A nanobody against the Phytoplasma citrate lyase acyl carrier protein

The surface we are looking at, on the citrate lyase acyl carrier protein of Phytoplasma, is a face of strands and loops with a helix at its edge. A nanobody covers it using its three CDR loops and part of its framework. Structures and outcomes here are all model predictions, and experiments might tell a different story.

Here is the target: MINNNKSNPIIKRAFCGSLNSSDCLVTIEPNLADIIQIFIQSPFEKQFGEQMRTLTLKILKDNNVTSCKVLIQDQGALEIVLKSRILVALERSKS

And here is the starting nanobody: EVQLVESGGGLVQPGGSLRLSCTTSTSSFSRYIMGWYRQAPGKQRELVASIGDDGNAYYADSMKGRFTISRDNARNTVFLEMNNLTTEDTAVYYCNAKLELDPDEQYEYWGQGTQVTVSS

Predicted structure:
Amino acid sequence: MINNNKSNPIIKRAFCGSLNSSDCLVTIEPNLADIIQIFIQSPFEKQFGEQMRTLTLKILKDNNVTSCKVLIQDQGALEIVLKSRILVALERSKS
Amino acid sequence: EVQLVESGGGLVQPGGSLRLSCTTSTSSFSRYIMGWYRQAPGKQRELVASIGDDGNAYYADSMKGRFTISRDNARNTVFLEMNNLTTEDTAVYYCNAKLELDPDEQYEYWGQGTQVTVSS
Repeated sequence: MINNNKSNPIIKRAFCGSLNSSDCLVTIEPNLADIIQIFIQSPFEKQFGEQMRTLTLKILKDNNVTSCKVLIQDQGALEIVLKSRILVALERSKS
Repeated sequence: EVQLVESGGGLVQPGGSLRLSCTTSTSSFSRYIMGWYRQAPGKQRELVASIGDDGNAYYADSMKGRFTISRDNARNTVFLEMNNLTTEDTAVYYCNAKLELDPDEQYEYWGQGTQVTVSS
């Protein structure tokens, strides 16, 4: 069985976090395009956007995710906060 | 159960403006993260704007400067002001509400959507 969001019923839309200062809101959902798409909205995207994208992709690949849409709405989250929000949202997206 | 009721959609010419409203049935509205999404025919649903419980707003890049999200907690209402509309803004617009009470209790609700059509 190929582990991807289209063929795996345990993957559903889920979120974790908030839009508060020093936090981020991470939303994960199935992707019709059958690829990983990562969208980052952050006042610090120019400085840290590639680091956030690389971290997010690593977490998804380490968890055998081959297809999803991830939206990160960042309000200045530290890396450890972003990691936590991604991991929890990912856990919630699997039944 | 939370109900979200959108209004304000319709037909408008390019360059025109619309104001969308979404009213909720919950007394805890001020704790929700509110948002607007849209879905054009044959496309994936996409974020338009979100507004947090503290009033911080976020916008998708394609909406830069044309759209404004706001909330009126006293009336349990979130708004989307849309200006300088183009045919590419034609879509069904959905109200979204997210609430996390604790790590094991999260809720997300969607409205039924309101059609926005931009054509000459």

We number each chain sequentially, without an antibody scheme. At the start, the binder's CDR2 lies by the target's Leu19, Gln41, Gln73 and Gln75, while CDR3 meets Arg13, Phe15 and Arg92.

Step 1. With Y58R, binding probably deteriorates sharply. The binder's Tyr58, in CDR2, rests against the target's Leu19 and Gln75 and hydrogen bonds to the latter. With arginine, no reliable complex emerges, perhaps because a flexible, charged chain covers leucine poorly.

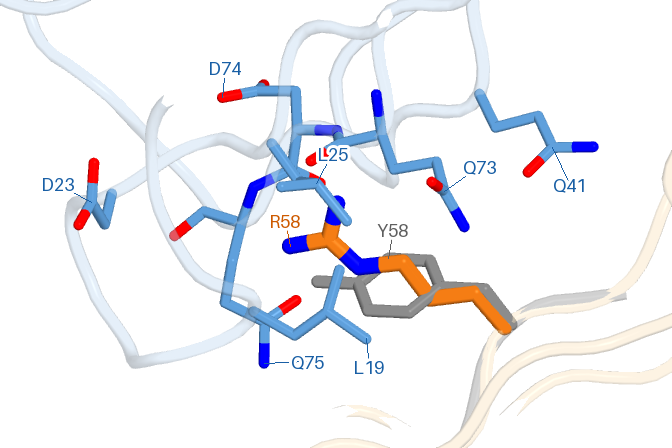
Y58R overlaid on the earlier pose near target Leu19 and Gln75, with the old side chain gray, the new one orange and target residues blue. Dashes in these pictures mark polar contacts in a single prediction; the text follows the consensus of the predictions, so the two can differ.

Step 2. Relative to the running best, S50N + L99I + Q106V strengthens the modelled association. In CDR2, Asn50 keeps serine's hydrogen bond to the target's Gln73 and adds contact with Leu19. In CDR3, Ile99 only grazes the target's Phe15, as leucine did, while Val106 stays against Phe15 and Arg92 but loses the hydrogen bond to Arg92. We cannot separate their contributions, and all three carry forward.

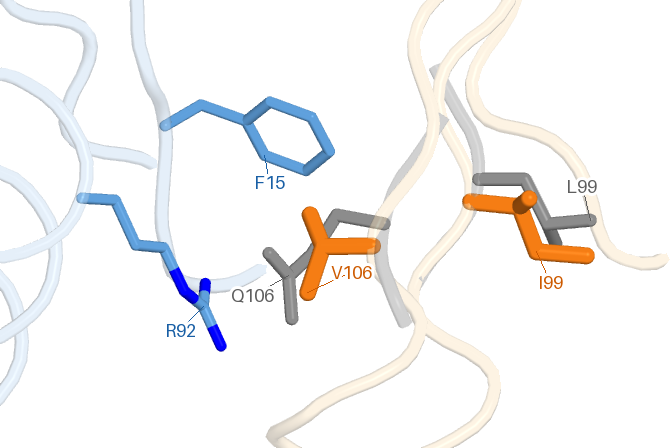
Q106V and L99I beside target Phe15 and Arg92.

Step 3. G52F + D53N + E100Y is predicted to reduce affinity greatly. The two CDR2 positions only brush the target's Leu19 and Asn20, but Glu100 in CDR3 forms a salt bridge with its Arg92. The variant has no dependable pose; losing that charge pair is one plausible cause.

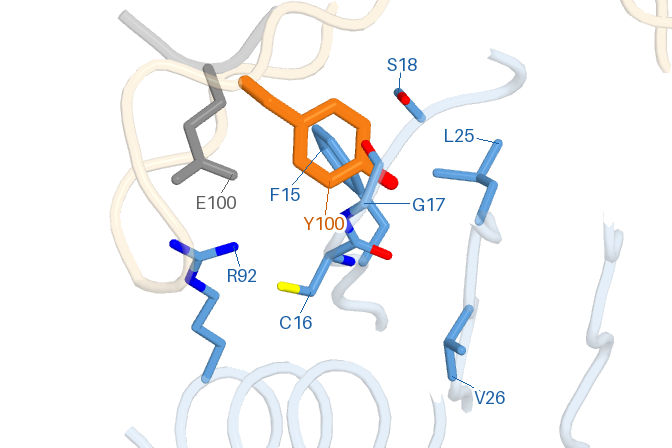
E100Y overlaid on the earlier pose near target Phe15 and Arg92.

Step 4. Now K98L: probably tighter than the running best. Lys98 in CDR3 lies against the target's Phe15, with its positive charge close to the target's Arg13. Leucine keeps the ring contact and removes the like charge, which likely explains the gain. We keep it.

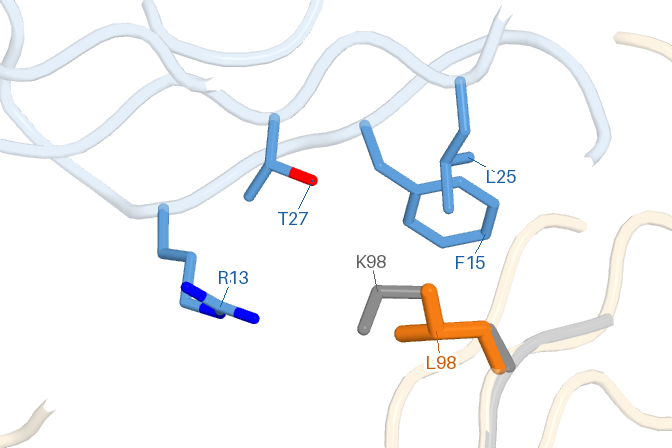
K98L beside target Arg13, Phe15 and Leu25.

Step 5. I33N + Y59S + V106K yields a much looser binder in the model. In CDR1, Asn33 hydrogen bonds to the backbone of the target's Leu19 but gives up isoleucine's contact with Leu25. Ser59 retains the backbone bond to the target's Gln41, and Lys106 brings a positive charge beside its Arg92. Lost nonpolar contact and repulsion could both contribute.

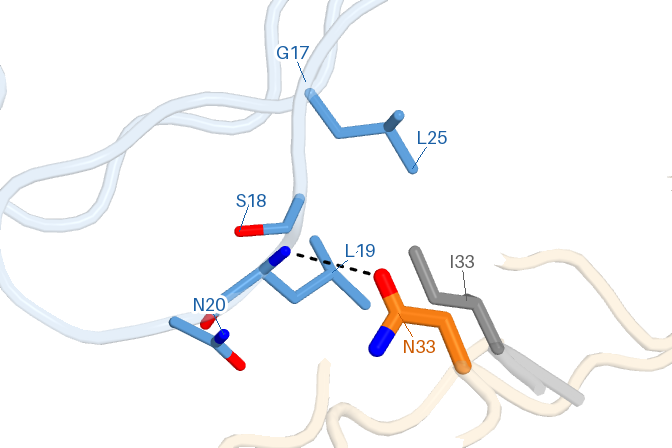
I33N near target Leu19 and Leu25.

Step 6. For Y58F + Y59F + E108T, predicted binding is far lower. Phe58 loses the hydrogen bond to the target's Gln75 and sits against Leu19, Gln41 and Gln73, while Phe59 keeps its backbone bond. In CDR3, Thr108 abandons glutamate's salt bridge to the target's Arg13, and the framework's Tyr37 loses its hydrogen bond there too. I suspect those losses at the arginine, though nothing isolates them.

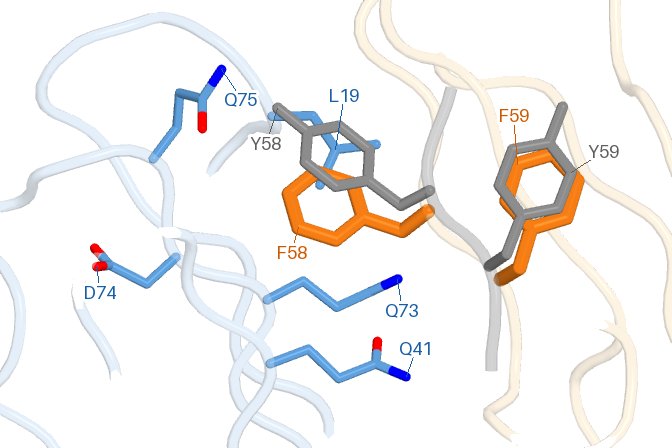
Y58F and Y59F near target Leu19, Gln41, Gln73 and Gln75.

Step 7. For the D53G + D54N + Y59K variant, binding probably deteriorates. In CDR2, Gly53 loses a faint touch on the target's Asn20, while Asn54 gains a hydrogen bond to it. Lys59 no longer holds the backbone bond to the target's Gln41, and the new bond apparently does not compensate.

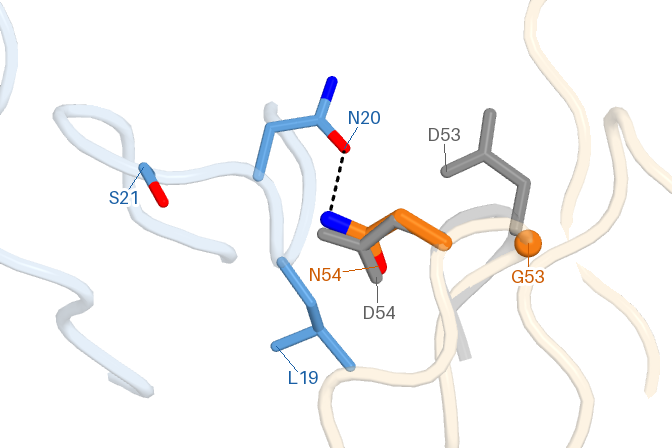
D54N and D53G beside target Leu19, Asn20 and Ser21.

Step 8. Against the running best, L98V + E100D + Y107Q greatly weakens the computed association. Val98 still meets the target's Phe15, and Gln107 skims it as tyrosine did. Asp100 keeps the salt bridge to the target's Arg92 and adds a bond to the Gly17 backbone. These contacts do not explain the drop, although shorter side chains may shift CDR3.

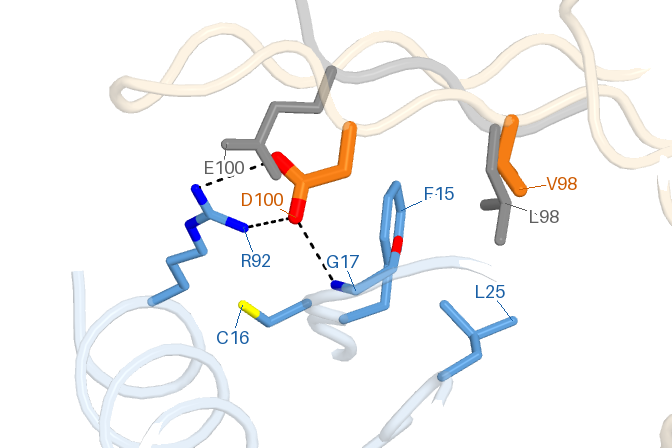
E100D and L98V near target Phe15, Gly17 and Arg92.

Step 9. N50S + Y58I + V106Q is predicted to enhance affinity. Two substitutions restore starting residues: Ser50 still bonds to the target's Gln73, though without touching Leu19, and Gln106 regains its hydrogen bond to Arg92. Ile58 trades tyrosine's hold on the target's Gln75 for packing against Gln41 and Gln73, while keeping Leu19. A compact nonpolar chain may fit well here, but the credit is shared. This becomes the running best.

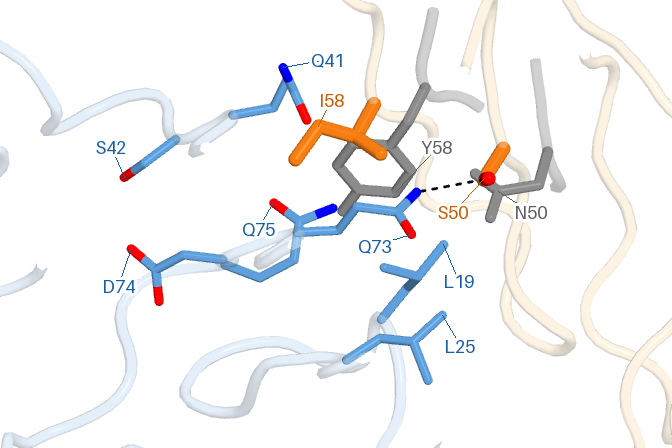
Y58I and N50S near target Leu19, Gln41, Gln73 and Gln75.

Step 10. Next, D54Y: probably indistinguishable from the running best. Asp54 only brushes the target's loop from Leu19 to Ser21, whereas tyrosine leans on Asn20. Added contact at this edge seems to buy little, and aspartate stays.

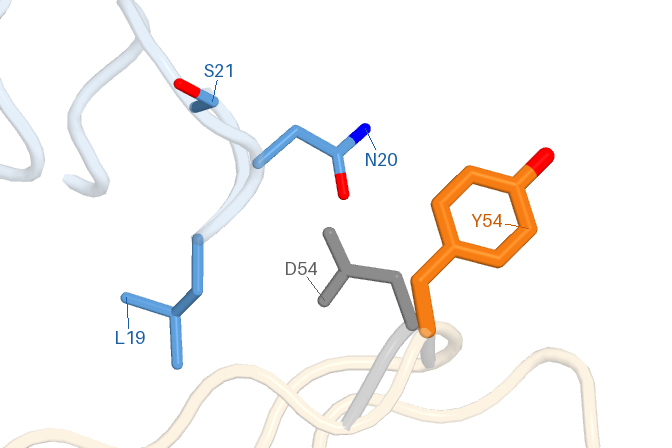
D54Y beside target Leu19, Asn20 and Ser21.

Step 11. E100Y, on its own, yields a far looser binder by prediction. The salt bridge to the target's Arg92 is no longer possible, and no convincing pose remains. Lost charge, added bulk or both may be responsible, and this substitution could account for step 3.

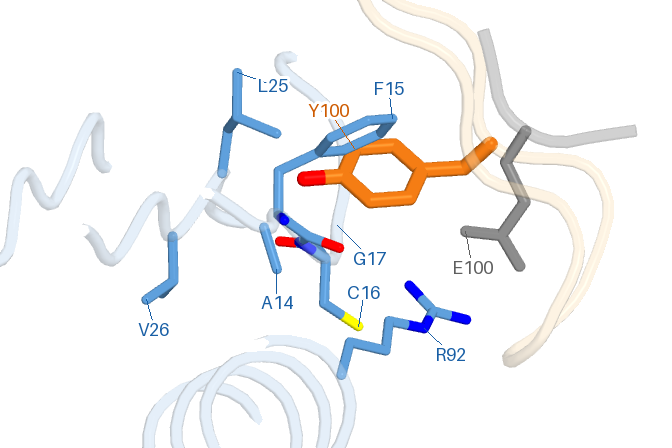
E100Y overlaid on the earlier pose near target Phe15, Gly17 and Arg92.

Step 12. For D53T + E100Q + Y107W, expected binding is much lower. Binder positions 53 and 107 hardly touch the target beforehand, and the variant cannot be placed reliably. Glutamine is about the size of glutamate but neutral, which points toward the charge facing the target's Arg92, without ruling out the other substitutions.

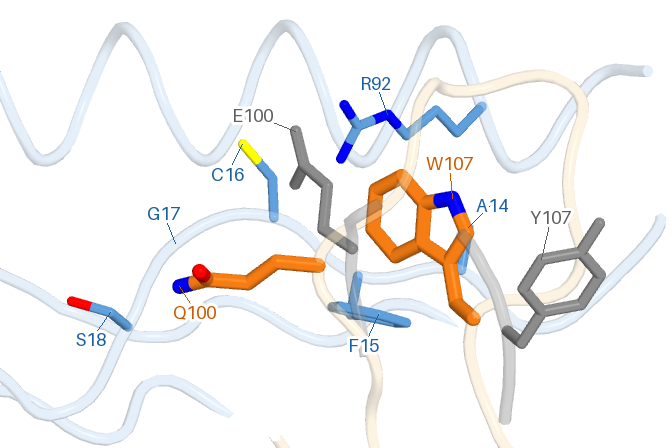
Y107W and E100Q overlaid on the earlier pose near target Phe15 and Arg92.

Step 13. With I33V + S50W + I51L, binding probably deteriorates severely, and the pose is uncertain. Beforehand, the binder's Ile33 covers the target's Leu19 and Leu25, Ile51 grazes Leu19, and Ser50 bonds to Gln73. Tryptophan may simply be too large for serine's place.

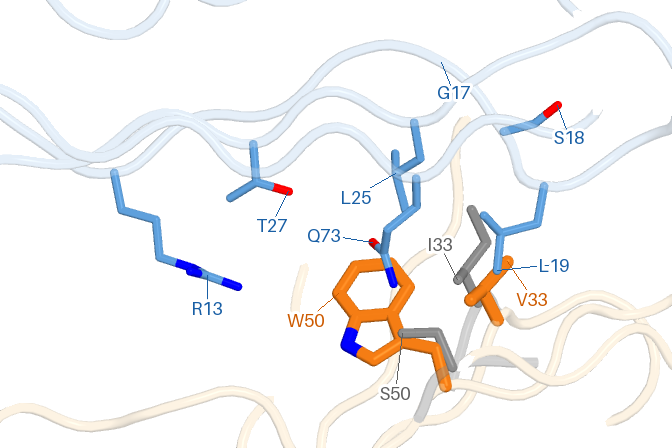
S50W and I33V near target Leu19, Leu25 and Gln73.

Step 14. Relative to the running best, L98Y markedly weakens the predicted association. Tyrosine touches the target's Phe15 and Leu25, just as leucine does by now, while the binder's Tyr37 loses contact with the target's Leu71. The larger ring may push the surfaces out of register.

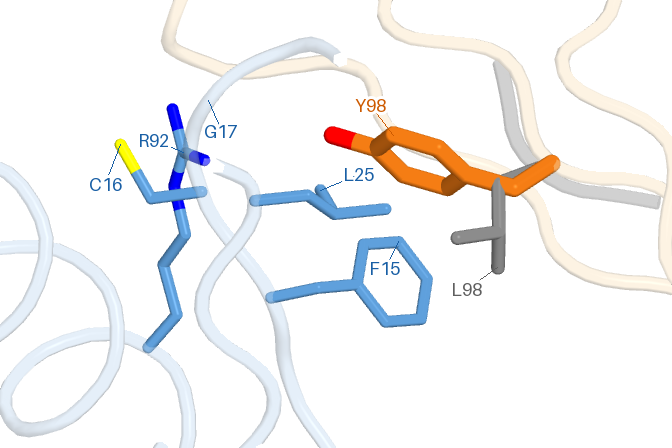
L98Y beside target Phe15 and Leu25.

Step 15. I58R is predicted to reduce affinity steeply. Arginine keeps contact with the target's Gln41 and hydrogen bonds to Gln75 and the Asp74 backbone, but leaves Leu19 and Gln73. As step 1 suggested, nonpolar cover seems worth more here than extra polar bonds.

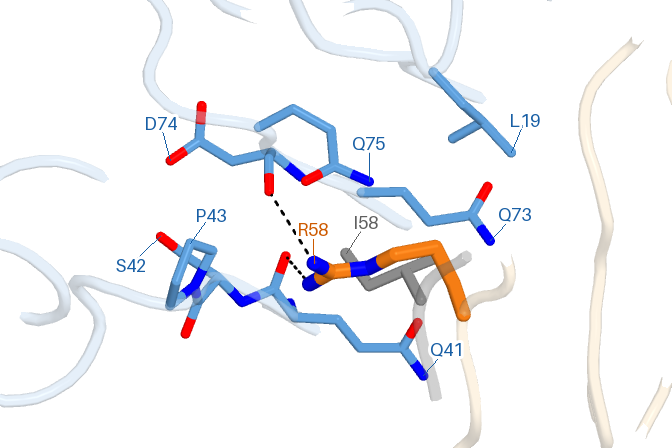
I58R near target Leu19, Gln41, Gln73, Asp74 and Gln75.

Step 16. Consider S50L + D54V + E108Q: probably far looser than the running best. Leu50 cannot make serine's hydrogen bond to the target's Gln73, Gln108 cannot form a salt bridge with Arg13, and Val54 replaces a marginal contact. No trustworthy pose appears, and either polar loss could be the reason.

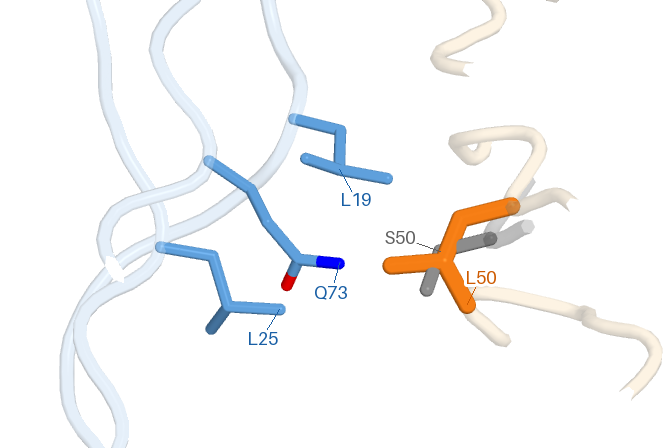
S50L near target Leu19, Leu25 and Gln73.

Step 17. I33A + I58W + Y107M yields a much looser modelled binder. Ala33 still reaches the target's Leu19 but not Leu25. Trp58 leaves the target's Leu19 and Gln73 to lie on Phe39 and Gln41, while Met107 remains peripheral. Thinner cover over both leucines is a likely cost.

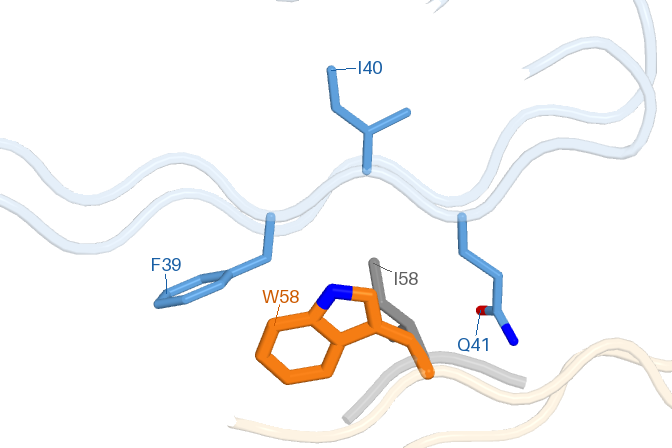
I58W near target Phe39 and Gln41, with the old binder overlaid on the new pose.

Step 18. For G52D, predicted binding is lower. Glycine in CDR2 scarcely touches the target's Leu19, whereas aspartate presses on it. The binder's Asn56 loses its bond to that leucine's backbone, and Ile58 loses contact with the residue. A charged side chain may be crowding a nonpolar spot.

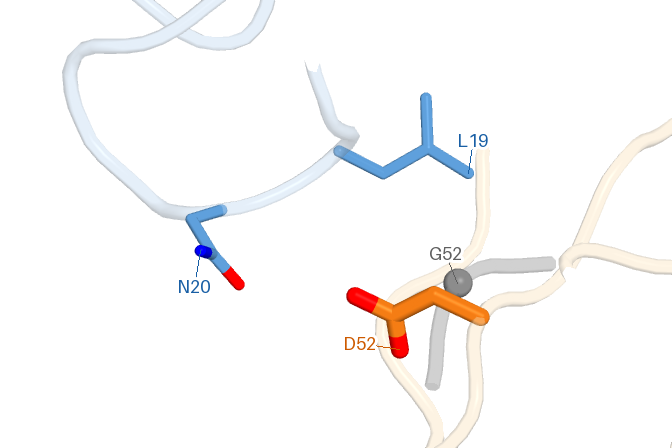
G52D beside target Leu19 and Asn20.

The overall best is therefore the design from step 9, which differs from the start by Y58I + K98L + L99I. It has a confidently modelled interface and is predicted to bind far better than the starting nanobody.

Its sequence is: EVQLVESGGGLVQPGGSLRLSCTTSTSSFSRYIMGWYRQAPGKQRELVASIGDDGNAIYADSMKGRFTISRDNARNTVFLEMNNLTTEDTAVYYCNALIELDPDEQYEYWGQGTQVTVSS

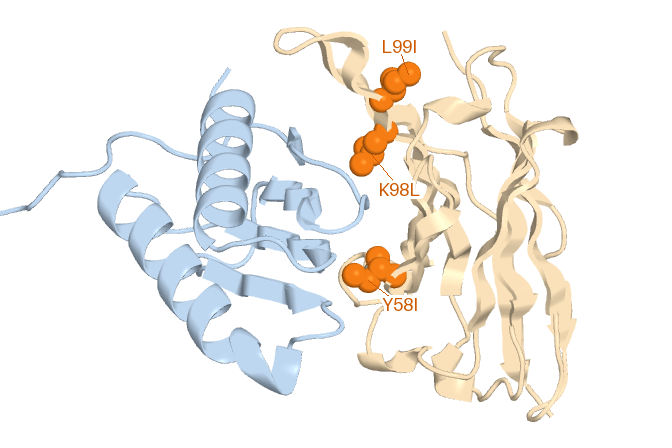
The final complex, with the target pale blue, the binder pale orange and side chains that differ from the start as orange spheres.

So what does this target want? The predictions favor medium-sized nonpolar side chains over its Phe15, Leu19 and Leu25, supplied by the binder's Ile33, Ile58 and Leu98. They favor acidic partners for its arginines, with binder Glu100 facing Arg92 and Glu108 facing Arg13, though only the first is tested alone. A small polar residue at binder position 50, serine or asparagine, serves the target's Gln73, and the binder's Gln106 both packs against Phe15 and bonds to Arg92.

The predictions argue against positive charge near those arginines, arginine at binder position 58, and tyrosine at 98 or 100. They also prefer glycine to aspartate at 52. Above all, they favor a good fit, since extra hydrogen bonds do not make up for uncovering the target's leucines.